# Mutating a nanobody against a pearl oyster C1q domain protein

The target is a C1q domain-containing protein from the pearl oyster Pinctada imbricata, and the sequence used here may be a single domain of it.

Target sequence: MTRNLKAPSPIYFSATLSSTFITTKSSDILVYNNVITNKGNGYNPSNGTFVCPRDGTYLIAYSVLNKRQNTLHAYLRINGSDKIKAVARGDHTFTSAERVSIHELRKGDQVNVIVSEQGSQVFGYSFSNFAATYIPG

The binder is a nanobody (VHH) of 118 residues.

Starting sequence: EVQLQASGGGLVQPGGSLRLSCAASGITVSINEMSWYRQAPGKQREVVATISISGITNYQDSVEGRFTISRDMAKNTVYLQMNSLKPEDTAVYFCNAIDVRDGINDYWGQGTQVTVSS

Predicted complex (target, then binder):
Amino acid sequence: MTRNLKAPSPIYFSATLSSTFITTKSSDILVYNNVITNKGNGYNPSNGTFVCPRDGTYLIAYSVLNKRQNTLHAYLRINGSDKIKAVARGDHTFTSAERVSIHELRKGDQVNVIVSEQGSQVFGYSFSNFAATYIPG
Amino acid sequence: EVQLQASGGGLVQPGGSLRLSCAASGITVSINEMSWYRQAPGKQREVVATISISGITNYQDSVEGRFTISRDMAKNTVYLQMNSLKPEDTAVYFCNAIDVRDGINDYWGQGTQVTVSS
């Protein structure tokens, strides 16, 4: 076995919502606008989308804090296909939903977080986040 | 004691304007997320607009471009400027404050009636 002395460049991002996001249509993209870190520049805080910069395995996490909706459905969307779903059901209280998953991605794959319900409120102030990291292999 | 005093409602013709005020005491509007909600008869209370502690505003789709949320730090007051009013804007309007410094603590004001009819 030959030891590789060069690790691949790191790729990761972490972003939060700075303020409460109000969805304006069904299946709206949740735009986590407050970038904590964005190594590899795959995450675009203007549109809430991670564009995969390199083929490989990624750990992806998202959370939503539901601000008083009866039910809020969220999903991880990869290239328009809804993958990892969560529901925050809270009888008009603050409730959260979160998911962590691992995905094989190809360069150019688009990943974002979707909320089903129009007029939903996802609480800001770093109570809701979206993050991913490449897992070297 | 926290109090949120909403005022400025009334009867107005379609296409008209109103400015709602929410005077706060016991909290400071600049360090709370401030929101306006409305509730029409037989309907659930819904968010209309929010202004974050940093001043970022967000609006429900049906009011964007017509309504403006703002605040006056010196008067400790939040406003909702409502232009191009439509009959479907008829509702009781409520203001809400959320303090996020030590968890999530929120406060509600009494409502003010807005009626849009000819």
């Amino acid at each position: 076995m030959t030891r590789n002395l060069k690790a691949p460049s790191p790729i990761y991002f972490s972003a939060t919502l700075s303020s409460t996001f109000i969805t304006t249509k069904s299946s709206d993209i949740l735009v986590y606008n407050n970038v904590i870190t964005n190594k590899g520049n795959g995450y675009n805080p203007s549109n809430g989308t991670f564009v995969c910069p390199r083929d490989g395995t990624y750990l992806i996490a998202y959370s939503v804090l539901n601000k008083r909706q009866n039910t809020l459905h969220a999903y991880l969307r990869i290239n328009g296909s809804d993958k990892i779903k969560a529901v925050a059901r809270g009888d008009h209280t603050f409730t959260s939903a979160e998911r962590v998953s691992i995905h094989e991605l190809r360069k150019g794959d688009q990943v974002n977080v979707i909320v089903s319900e129009q007029g939903s409120q996802v609480f800001g102030y770093s109570f809701s986040n979206f993050a991913a990291t490449y897992i070297p292999g | 004691e926290v109090q949120l005093q909403a005022s400025g409602g009334g009867l107005v013709q379609p296409g008209g304007s109103l400015r709602l005020s929410c005077a706060a005491s016991g909290i400071t509007v600049s360090i709370n997320e401030m929101s306006w909600y409305r509730q029409a008869p037989g309907k659930q209370r819904e968010v209309v607009a929010t202004i974050s502690i940093s001043g970022i505003t967000n609006y429900q789709d049906s009011v964007e471009g017509r309504f403006t949320i703002s605040r006056d730090m010196a008067k400790n007051t939040v406003y909702l400027q409502m232009n191009s009013l439509k009959p479907e804007d008829t509702a009781v309007y409520f203001c809400n404050a959320i303090d996020v410094r030590d968890g999530i603590n929120d406060y509600w004001g009494q409502g003010t009636q807005v009626t849009v009819s000819s």

Residues are numbered sequentially along each chain, without an antibody numbering scheme. All structures are computed, and each outcome reflects how a structure prediction rates the interface, with nothing measured experimentally.

The site on the target spans strands and loops. It offers the aromatic residues F94, F123, Y125 and F127, the positively charged pair K67 and R68, the polar Q121, and a stretch from S18 to I22.

In the starting model, binder E33 in CDR1 forms a salt bridge with target K67 and hydrogen bonds with T20 and Y125. From CDR2, S52 and I53 lie against target Y125, while N58 meets T20 and I22. In CDR3, I98 and V100 contact the aromatic residues, and D106 pairs with target R68. Framework residues Y37 and V47 both reach target Q121.

## Trial 1: I104T

I104T, in CDR3, leaves predicted binding essentially unchanged. The isoleucine only grazes target F94, and the smaller, more polar threonine does the same, so there seems to be little packing to lose in this model. The mutation is not kept.

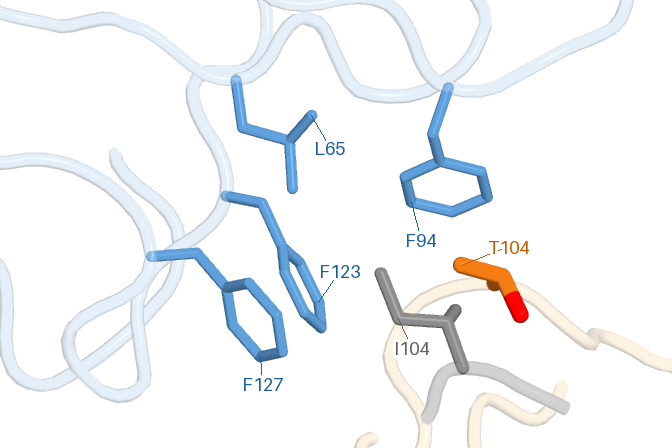
I104T near target F94, F123 and F127, with the old side chain in gray, the new one in orange and target residues in blue. The close-ups each come from a single predicted structure, whose polar contacts are dashed; some don't hold up in repeat predictions, and the text doesn't count them.

## Trial 2: D106K

With D106K in CDR3, predicted binding is greatly reduced. The aspartate forms a salt bridge with target R68, whereas the lysine variant cannot be placed reliably on the target. A likely reason is that reversing the charge turns an attraction into a repulsion. D106 stays.

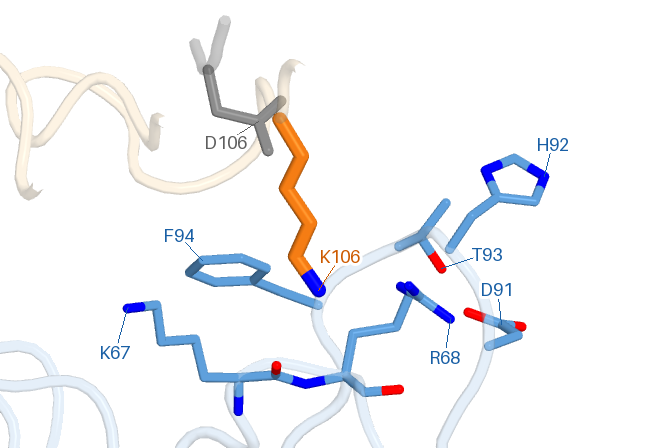
D106K beside target K67, R68 and the stretch from D91 to F94.

## Trial 3: N58Y and D106E

Combining N58Y in CDR2 with D106E in CDR3 leaves predicted binding about the same. Tyrosine keeps the asparagine's contact with target I22 but lacks its hydrogen bond to the T20 backbone. The glutamate makes no salt bridge with target R68 here and merely brushes F94.

Binder Y37, V47 and S52 also lose interactions with target Q121, I22 and Y125, respectively. The contacts do not explain why these losses cost so little. Neither mutation is carried forward.

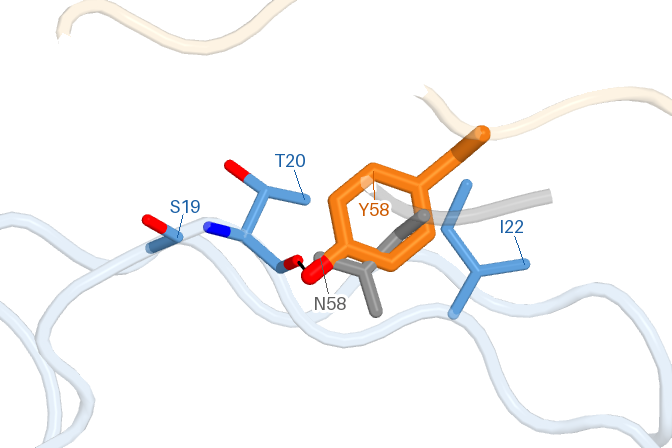
N58Y with target S19, T20 and I22.

## Trial 4: T50Q

Predicted binding is effectively unchanged by T50Q in CDR2. The short threonine scarcely reaches the target, while glutamine rests against T20 and I22 and hydrogen bonds to K67. Meanwhile binder N58 loses its contacts with target T20 and I22, and S52 leaves Y125. The gains and losses may cancel, and the starting sequence remains the best design so far.

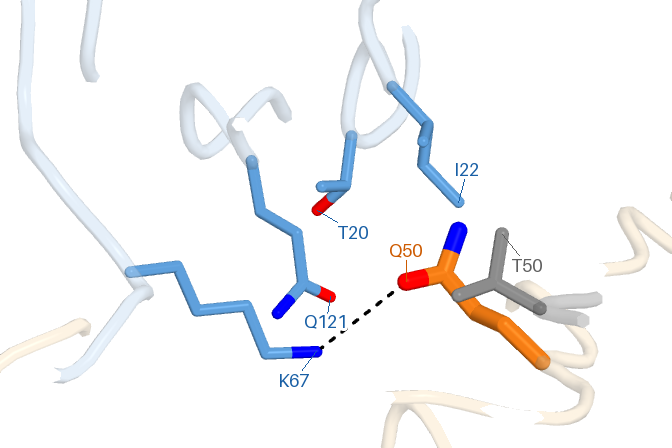
T50Q among target T20, I22, K67 and Q121.

## Trial 5: S52T and I104L

Together, S52T in CDR2 and I104L in CDR3 sharply reduce predicted binding. Beforehand, S52 sits against target Y125 and I104 lightly touches F94; afterwards, the model finds no dependable arrangement of the complex. Both mutations look conservative, but an added methyl group or a shifted branch point can matter where space is tight. Their effects cannot be separated, and both are discarded.

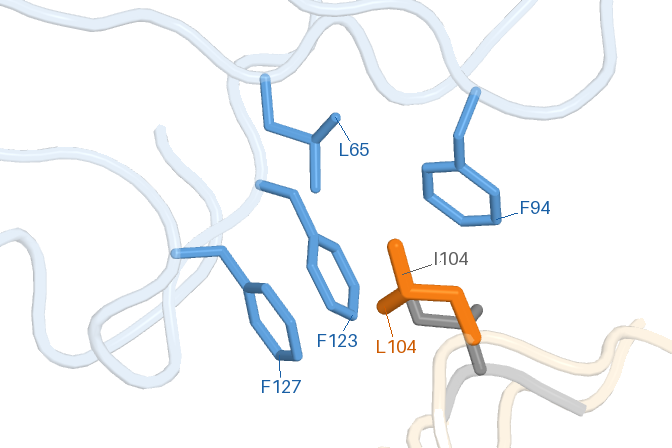
I104L with target L65, F94, F123 and F127.

## Trial 6: S52W

S52W reduces predicted binding. The serine fits against target Y125, and with tryptophan the nanobody's position becomes uncertain. An indole ring can stack on tyrosine, but it needs room to do so. Limited space at position 52 would fit both this result and the previous one. The serine is retained.

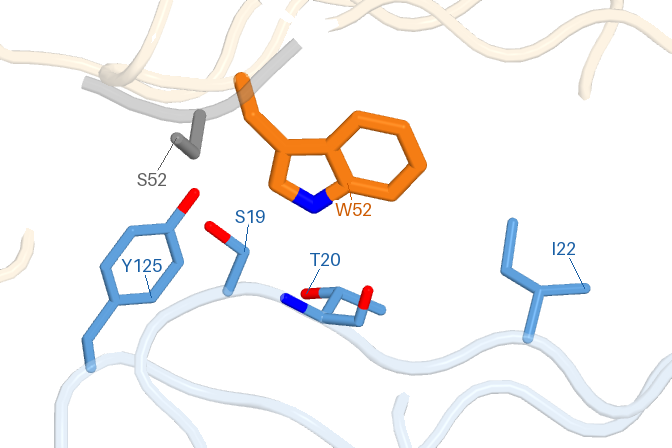
S52W near target S19, T20, I22 and Y125.

## Trial 7: E33D and N58F

When E33D in CDR1 is paired with N58F in CDR2, predicted binding is reduced. The variant's modelled position is too uncertain to show new contacts. Aspartate keeps the charge but is one methylene shorter, so it may fail to reach target T20, K67 and Y125 at once. Phenylalanine cannot replace the asparagine's hydrogen bond to the T20 backbone. Either mutation could contribute, and neither is kept.

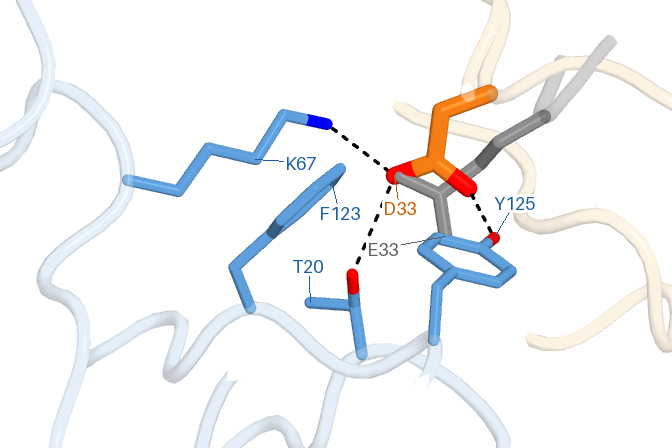
E33D with target T20, K67, F123 and Y125.

## Trial 8: I53L

The CDR2 mutation I53L makes no appreciable difference to predicted binding. Leucine lies against target Y125 as isoleucine does, which suggests that this nonpolar contact tolerates either shape. The best design so far is still the starting one.

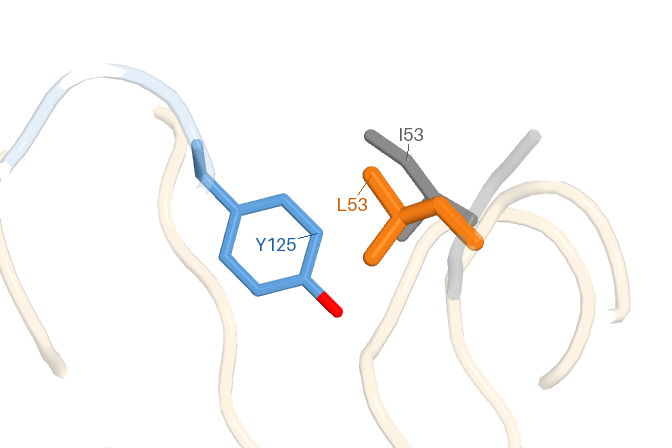
I53L beside target Y125.

## Trial 9: S30P

Predicted binding is improved by S30P in CDR1. Neither serine nor proline makes a lasting contact with the target, but interactions appear elsewhere. Binder N32 now rests against target Y125 and forms a backbone hydrogen bond with it, and binder Y37 gains a hydrogen bond to R68.

Proline restricts backbone rotation, so it may hold CDR1 in a shape that presents N32 to the target. S30P is carried forward.

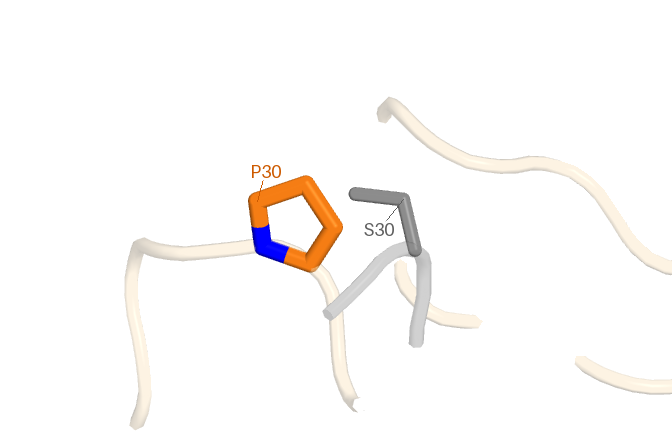
S30P, with no target residue near enough to be drawn.

## Trial 10: T50R

Adding T50R to the S30P design reduces predicted binding. Threonine only skirts the target, whereas arginine contacts T20 and hydrogen bonds to its backbone. However, binder Y37 loses its hydrogen bond to target R68, and binder S52 and I56 lose contact with Y125 and S19, respectively.

As with glutamine, a longer side chain here appears to displace its neighbors. A positive charge near target K67 may add a further cost. T50 stays.

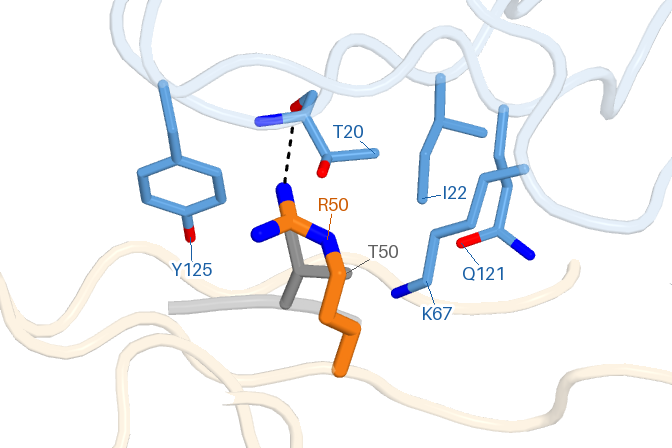
T50R among target T20, I22, K67, Q121 and Y125.

## Trial 11: E33I

E33I causes a large reduction in predicted binding. Glutamate pairs with target K67 and hydrogen bonds to T20 and Y125. Isoleucine can make none of these bonds, which probably explains why the model no longer settles on a bound arrangement. The mutation is dropped.

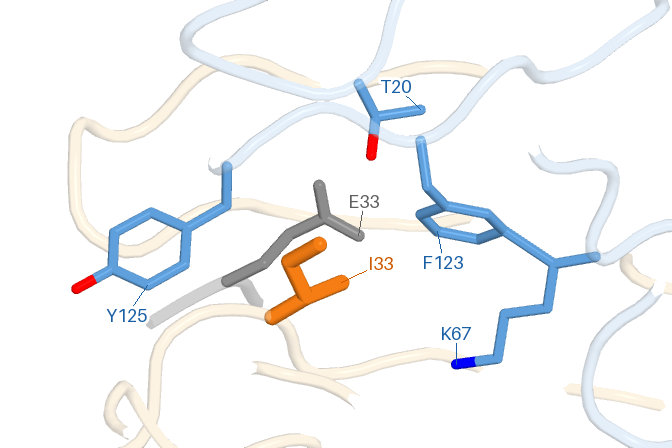
E33I near target T20, K67, F123 and Y125.

## Trial 12: I98V and D106E

The CDR3 pair I98V and D106E improves predicted binding. In the best design so far, I98 contacts target K67 and F123; valine instead meets F94 and F123. E106 preserves the aspartate's salt bridge with target R68 and adds packing against F94. Binder N32 gives up its packing on Y125, and Y37 its hydrogen bond to R68.

The longer acid may serve both a charged and an aromatic partner. Yet it formed no salt bridge in trial 3, so its behavior seems to depend on the surrounding sequence, and neither mutation can be credited alone. Both join S30P.

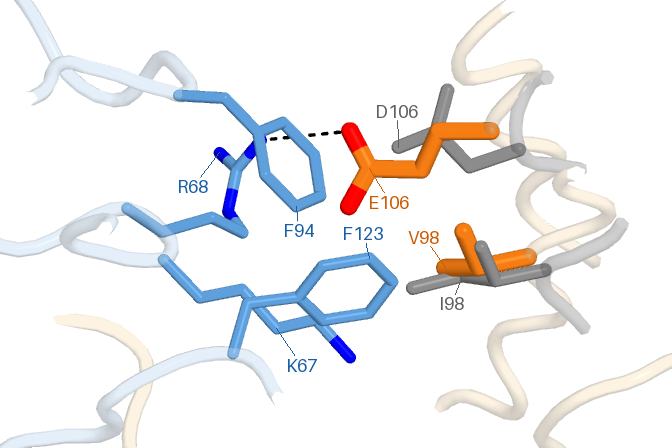
I98V and D106E with target K67, R68, F94 and F123.

## Trial 13: E33L

With E33L, predicted binding is strongly reduced. Leucine cannot reproduce the glutamate's bonds to target T20, K67 and Y125, and no reliable complex emerges. Two differently shaped nonpolar residues now give the same result, pointing to loss of the carboxylate as the likely cause. E33 is retained.

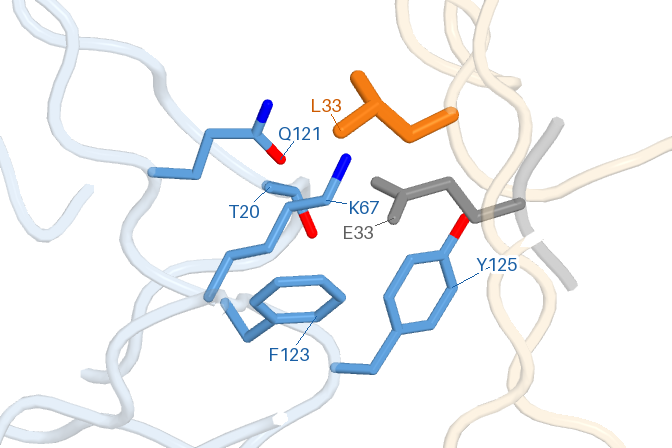
E33L among target T20, K67, Q121, F123 and Y125.

## Trial 14: N58R

N58R, in CDR2, improves predicted binding. The asparagine's hydrogen bond to the target T20 backbone disappears, but arginine keeps the I22 contact and extends it to F21. Binder T50 now packs against target I22, and N32 regains its packing on Y125.

No salt bridge appears, so the benefit may come from laying a long, flexible side chain along the target strand. The tyrosine of trial 3, by comparison, reached only I22. N58R is carried forward.

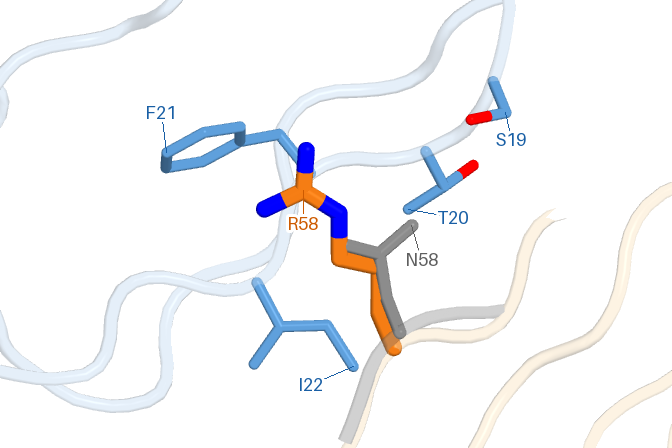
N58R alongside target S19, T20, F21 and I22.

## Trial 15: Y59N and I104V

Predicted binding is reduced when Y59N in CDR2 accompanies I104V in CDR3. Position 59 only brushes target I22 and T24 with either side chain. I104, a marginal contact at the start, by now lies against target F94, F123 and F127, and the shorter valine misses F123.

That lost packing is a plausible cause, although removing the tyrosine could also affect the nanobody's own structure. Neither mutation is kept.

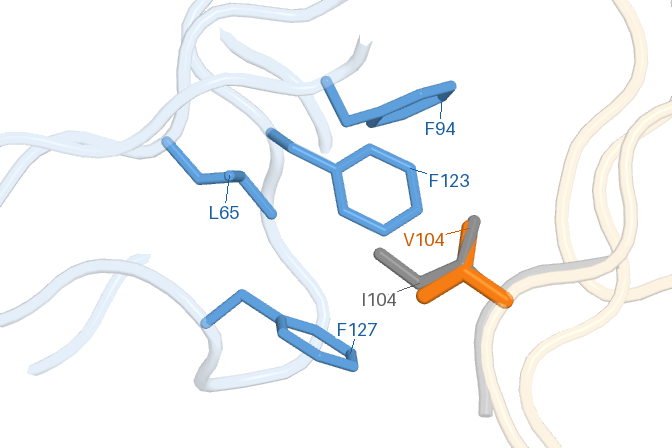
I104V with target L65, F94, F123 and F127.

## The design with S30P, N58R, I98V and D106E

The best design overall carries S30P, N58R, I98V and D106E. Its predicted binding is greatly improved over the start, and the interface is modelled with moderate confidence.

Final sequence: EVQLQASGGGLVQPGGSLRLSCAASGITVPINEMSWYRQAPGKQREVVATISISGITRYQDSVEGRFTISRDMAKNTVYLQMNSLKPEDTAVYFCNAVDVRDGINEYWGQGTQVTVSS

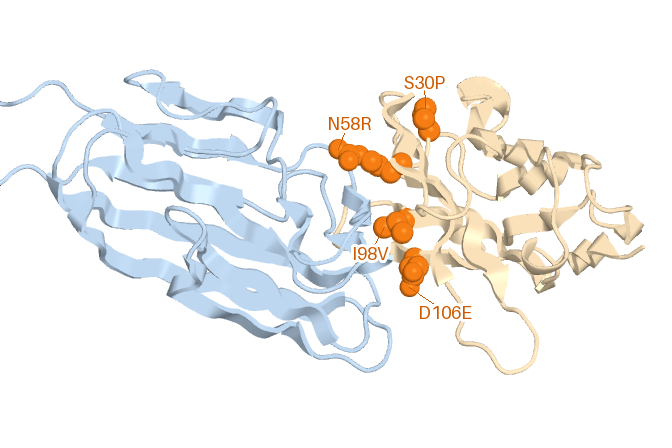
The whole final complex, with the target in pale blue, the binder in pale orange and the side chains that differ from the start as orange spheres.

## What this target wants from a binder

The predictions favor two acidic anchors. Binder position 33 is best served by glutamate, which links target K67, T20 and Y125. Position 106 calls for an acid facing target R68, with glutamate favored in combination with V98.

Around these anchors, the models favor aliphatic side chains on the target's aromatic surface: binder V98, V100 and I104 together cover F94, F123, Y125 and F127. Target Y125 is also met by a small serine at binder position 52 and by N32, apparently helped by proline at 30. Arginine at 58 and a compact threonine at 50 suit the target strand at F21 and I22, while framework Y37, V47 and W108 contact Q121, I22 and R68.

The predictions argue against nonpolar replacements at binder position 33, positive charge at 106 or 50, and bulk at 52. Shortening E33 or I104 also looks unfavorable, though that evidence comes only from paired mutations.